# Designing a binder for endodeoxyribonuclease RusA

Target sequence: MISLTIHMVLFSKARPRVTSRGTFMPKDYQDKRKEMLRQIKEQYQGEPLEGPIRLELDVYGEGRADADNIIGAFMDTANKVLWVDDRVSIIPEIQVRWKKAARGSSRWEVRIYPLNCEQEPLF

Starting binder: QLLFDDDDDDMVLYVRLNGKPRPVKITEKELKKALGLDPDSPFSFYAEFDDDGDFTLSFSGTGDVSAAEIVMKLFRLIRRFIRRNR

All structures and binding effects described here come from computation, not measurement.

## The second helix and central strand

Q: Trial 1 takes the starting binder as its template. What do G63L and A67W do?

A: Predicted binding is far weaker, and the complex cannot be modelled reliably. In the template, loop residue G63 pairs its backbone with target S89, while helix residue A67 nestles against target V88 and I91. Bulky replacements probably do not fit, though either could be responsible.

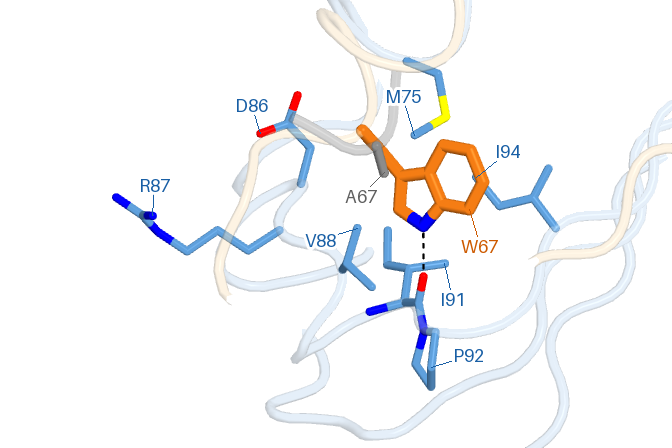
A67W near target V88 and I91, with the old side chain gray, the new one orange and target residues blue. In every panel, a dashed line is a polar contact in that particular model; the text counts only contacts that most of the models share.

Q: How does trial 2, S58A with A68K, fare?

A: Predicted affinity rises, and this design becomes the template. On the binder's fourth strand, A58 rests against target Q95 and F123, where serine made little contact; binder S44 and Y46 also meet F123. In the second helix, K68 keeps alanine's contact with target M75, reaches G72 and forms a salt bridge with D76, despite the nearby positive K13. Either mutation could explain the gain.

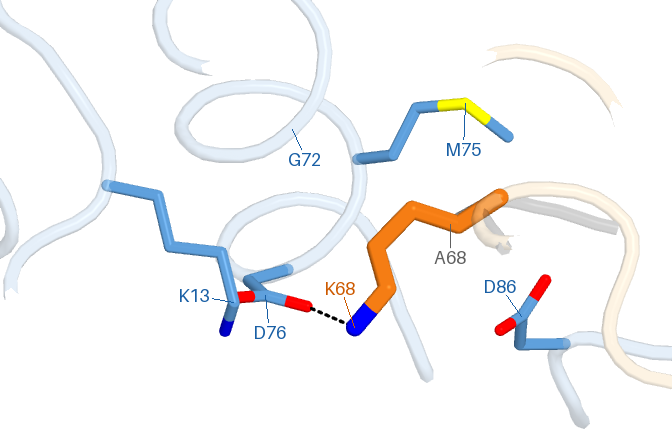
A68K with target K13, G72, M75 and D76.

Q: What follows from D54N and F55M in trial 3?

A: Predicted binding is about the same, so the template stays. N54 retains the hydrogen bonds to target R64 and K100. M55 loses side-chain contact with target A67 and W98, but binder F75 gains target I71 and V96, perhaps compensating.

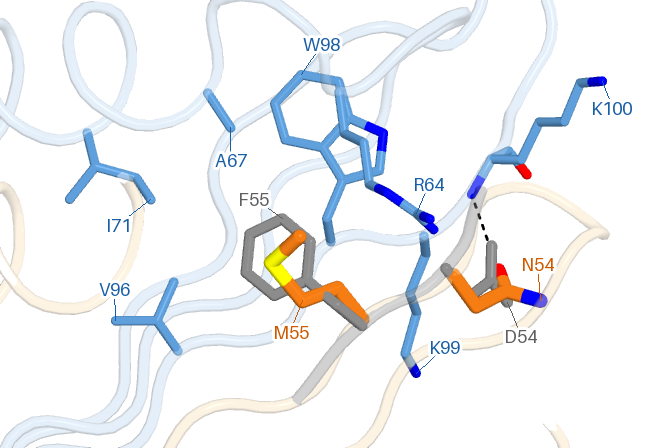
F55M and D54N with target R64, W98 and K100.

Q: Trial 4 introduces D64E and R76D. What happens?

A: Predicted affinity holds steady, and neither is kept. Binder loop position 64 trades a salt bridge with target R87 for a hydrogen bond to S89. Helix position 76 now faces target D68 with a like charge, which suggests its former salt bridge is dispensable.

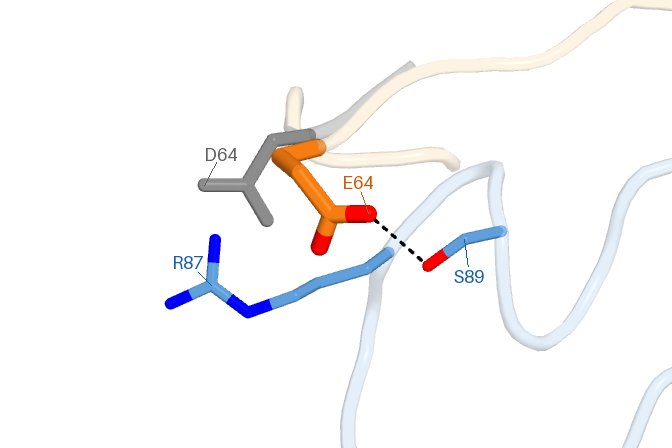
D64E with target R87 and S89.

Q: What is the effect of G53P, F55H and K68R in trial 5?

A: The modelled interface deteriorates sharply. P53 lacks the backbone NH of glycine and loses the hydrogen bond to target R64, while the more polar H55 loses contact with target R64 and A67. R68 shifts its salt bridge from target D76 to D86. Any of these may contribute.

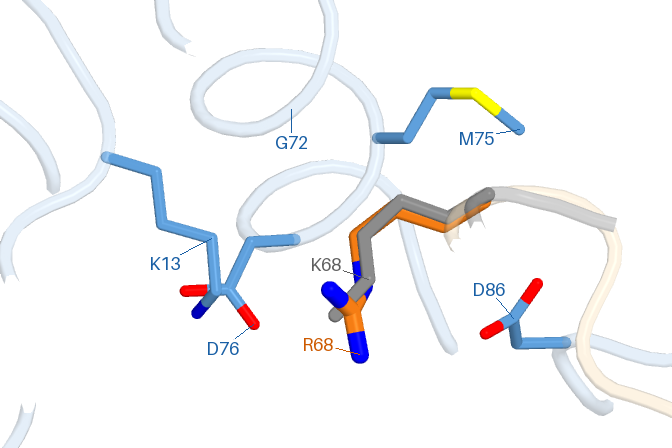
K68R with target K13, D76 and D86.

Q: Where do A67G and R79Y lead in trial 6?

A: Predicted binding is essentially unchanged, and the template stands. G67 gives up contact with target V88 and I91 but still hydrogen-bonds to D86. Y79 lies against target R64 and A65, possibly offsetting the lost salt bridge to D68.

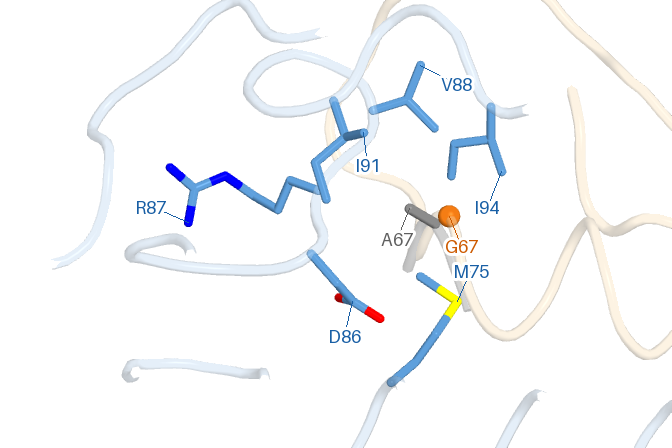
A67G with target D86, V88 and I91.

Q: How does the binder respond to S44H, G61R and F75H in trial 7?

A: Predicted affinity falls steeply. H44 still touches target F123, and R61 still pairs with the backbone of P92. H75, however, loses target A67, and binder F49, D50 and D54 let go of target R64. A polar ring may suit this hydrophobic spot poorly, but its effect is not isolated.

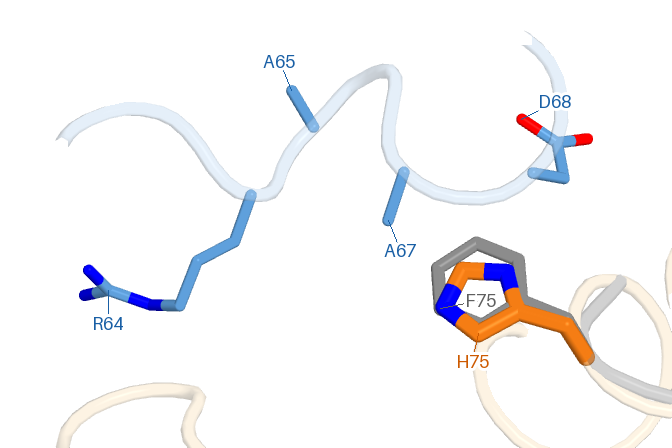
F75H with target R64, A67 and D68.

## The strands and adjoining loops

Q: Trial 8 combines F55E, A58G and S66T. What results?

A: Predicted binding is weaker. E55 forms a salt bridge with target R64 but loses side-chain contact with target A67 and W98. G58 loses alanine's fit against target Q95 and F123, and T66 touches D86 without serine's hydrogen bond. The new charge pair apparently cannot repay these losses.

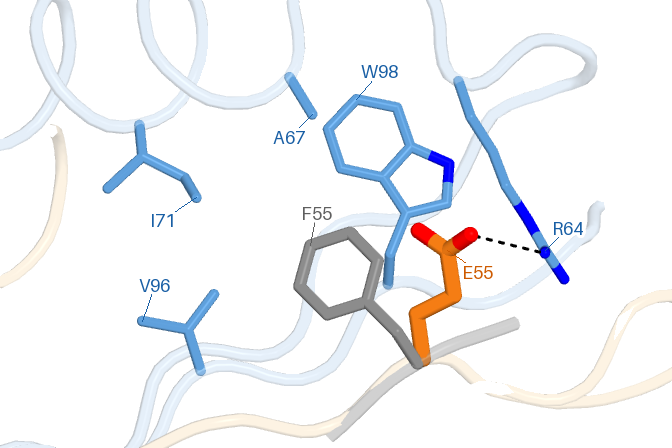
F55E with target R64, A67 and W98.

Q: What about L3K and A58P in trial 9?

A: The modelled interface deteriorates greatly, with no dependable binding arrangement. Binder L3 had no consistent target contact, so proline is the likelier cause: it can distort the strand that pairs with target I94 and V96.

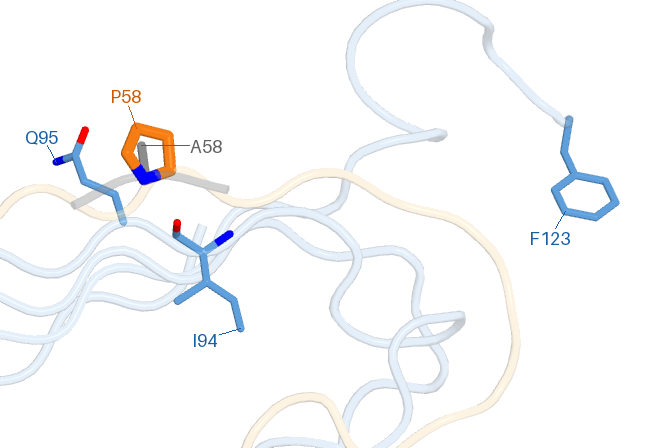
A58P with target I94, Q95 and F123.

Q: Does trial 10, F49V with D54N, alter the prediction?

A: Predicted affinity stays level, and neither mutation is adopted. On the third strand, V49 only grazes target R64, while N54 again preserves its hydrogen bonds. Neither the ring at 49 nor the charge at 54 seems essential.

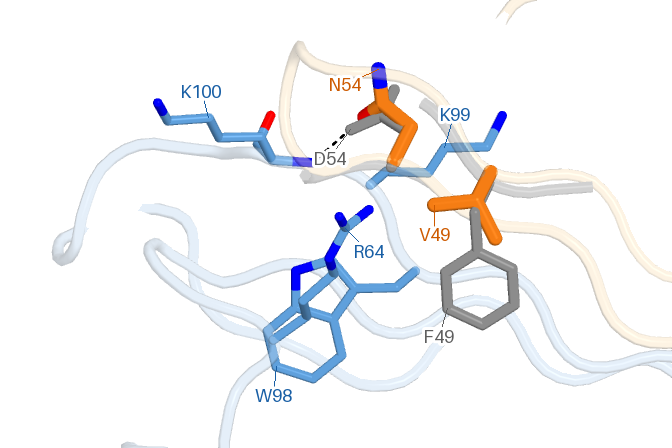
D54N and F49V with target R64 and K100.

Q: How do A58I and G63D perform in trial 11?

A: Predicted affinity falls. I58 keeps target Q95 but loses F123, and binder T56 loses Q95. D63 retains its backbone bond to target S89. The branched isoleucine may crowd its site, or the loop may need glycine's flexibility.

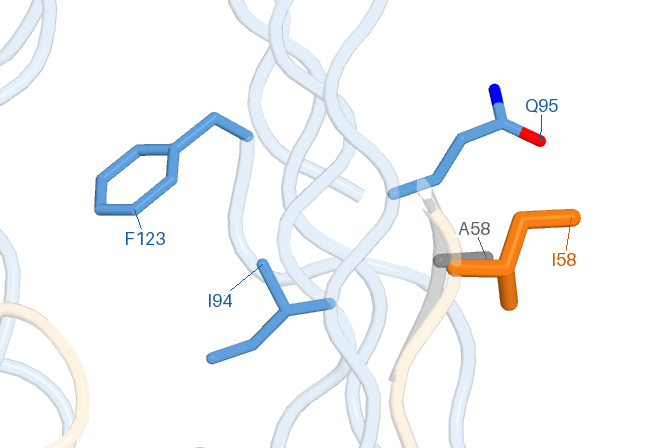
A58I with target I94, Q95 and F123.

Q: Trial 12 pairs F49W with A67H. What is the outcome?

A: Predicted binding is much weaker. W49 loses target R64. H67 touches more of the target, including D86, R87 and I94, yet binder S44, Y46 and D50 lose contacts elsewhere. As in trial 1, a large residue at 67 may push the binder out of place.

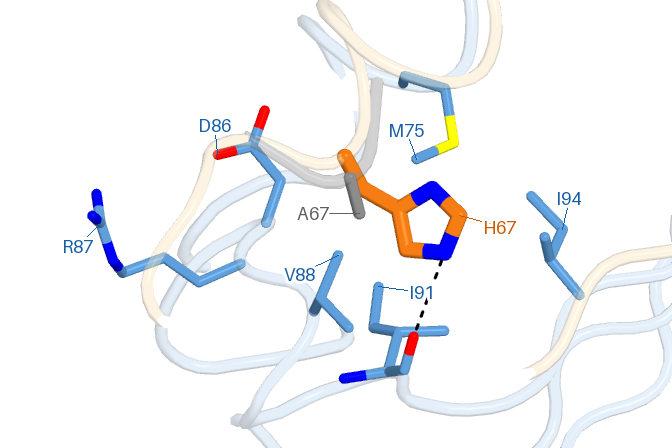
A67H with target D86, R87, V88 and I94.

Q: What comes of F55L, S60D and K68R in trial 13?

A: The modelled interface deteriorates severely. The strand slips out of register: L55 pairs with target V96 instead of W98, and L57 with I94. D60 makes little contact, and R68 again bridges to target D86 rather than D76. Both K68R trials also mutate F55, so arginine cannot be blamed alone.

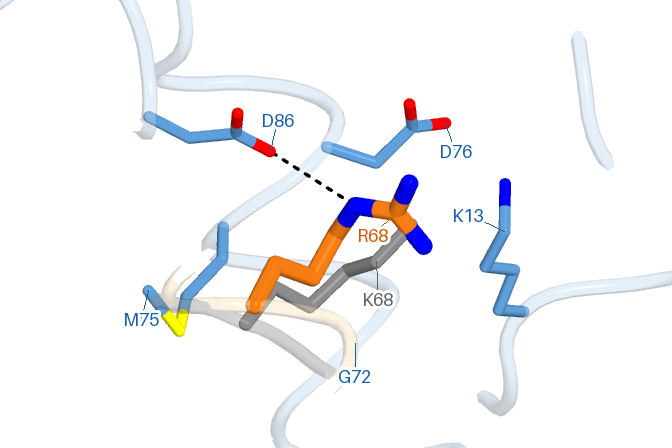
K68R with target K13, D76 and D86.

Q: In trial 14, what do F45M, G53D and D54N bring?

A: The modelled interface improves, making this the template. At the start of the fourth strand, D53 lies against target G63 and R64 and forms a salt bridge with the latter. Binder L57 and V71 also gain target V96. M45 hardly contacts the target and N54 keeps the same bonds, so D53 is the likeliest contributor, though it is not tested alone.

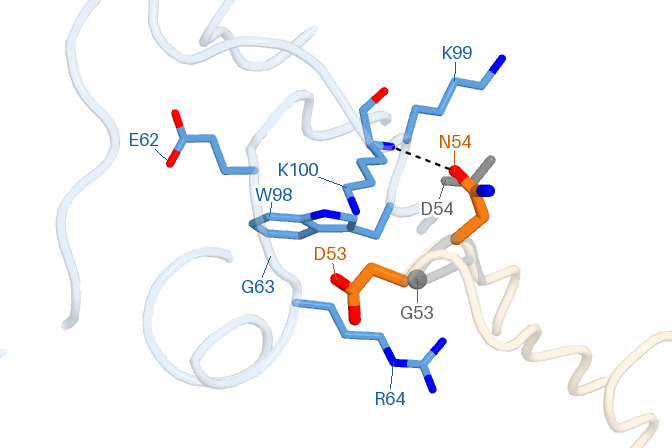
D54N and G53D with target G63, R64 and K100.

## The outer surface and the strand's surroundings

Q: What do R16L, K33A and P42E change in trial 15?

A: Predicted binding is much the same, and the template is retained. These binder positions, in the first strand, first helix and a loop, make no lasting target contact before or after mutation.

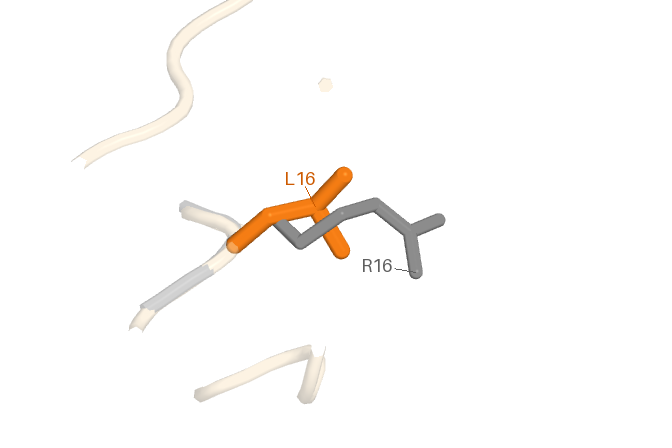
R16L, with no target residue close enough to draw.

Q: How does trial 16, with F49K, L57F and T62I, turn out?

A: Predicted affinity drops sharply. F57 keeps target V96, and I62 only brushes V88. K49 loses target R64, and binder D50 and N54 lose their hydrogen bonds to it. Since valine at 49 was tolerated, charge repulsion or crowding by F57 is more plausible than simple loss of the ring.

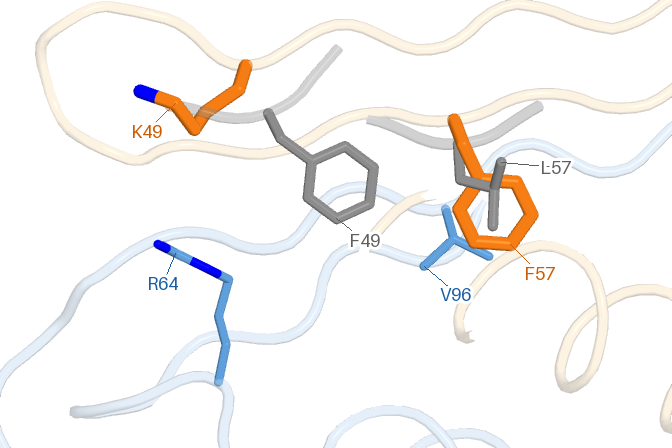
L57F and F49K with target R64 and V96.

Q: What happens with F55M, S60R and F75A in trial 17?

A: Predicted binding is weaker. R60 gains target E93 and F123, but M55 and A75 both lose target A67, and M55 also loses V96 and R97. Methionine was tolerated in trial 3 with F75 present, so removing both rings may leave this patch underfilled.

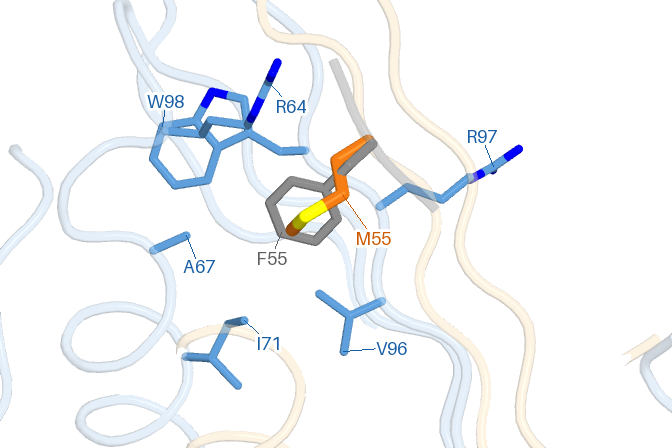
F55M with target R64, A67, V96 and W98.

## What RusA wants from a binder

The best design comes from trial 14 and carries F45M, G53D, D54N, S58A and A68K.

Final binder: QLLFDDDDDDMVLYVRLNGKPRPVKITEKELKKALGLDPDSPFSMYAEFDDDDNFTLAFSGTGDVSAKEIVMKLFRLIRRFIRRNR

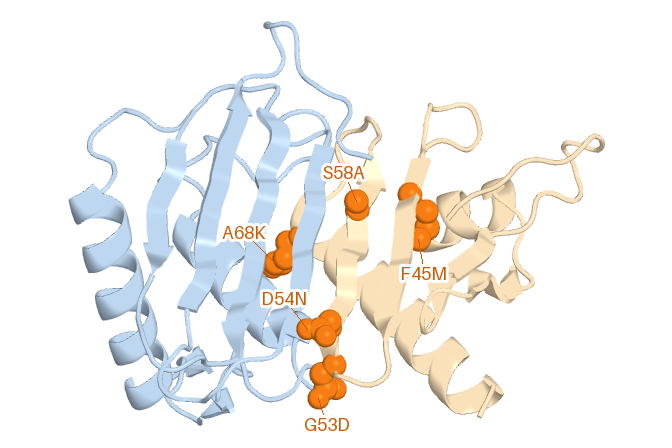
The final complex, with the target pale blue, the binder pale orange and side chains that differ from the start as orange spheres.

The predictions favor a binder strand, residues 55 to 59, paired with target I94, V96 and W98. They favor phenylalanine at binder 55 and 75, covering target A67, and alanine at 58 against target Q95 and F123. Binder 67 should stay small beside target V88 and I91, and glycine is the safest choice at loop positions 61 and 63.

The favored charges are aspartate at binder 53, facing target R64, and lysine at 68, facing target D76. Binder 54 accepts aspartate or asparagine, and the salt bridges from 64, 76 and 79 appear replaceable.

Although mutations were always tested in combination, the predictions argue against proline at 53 or 58, bulk at 67, polar residues at 55 or 75, and a positive charge at 49 near target R64.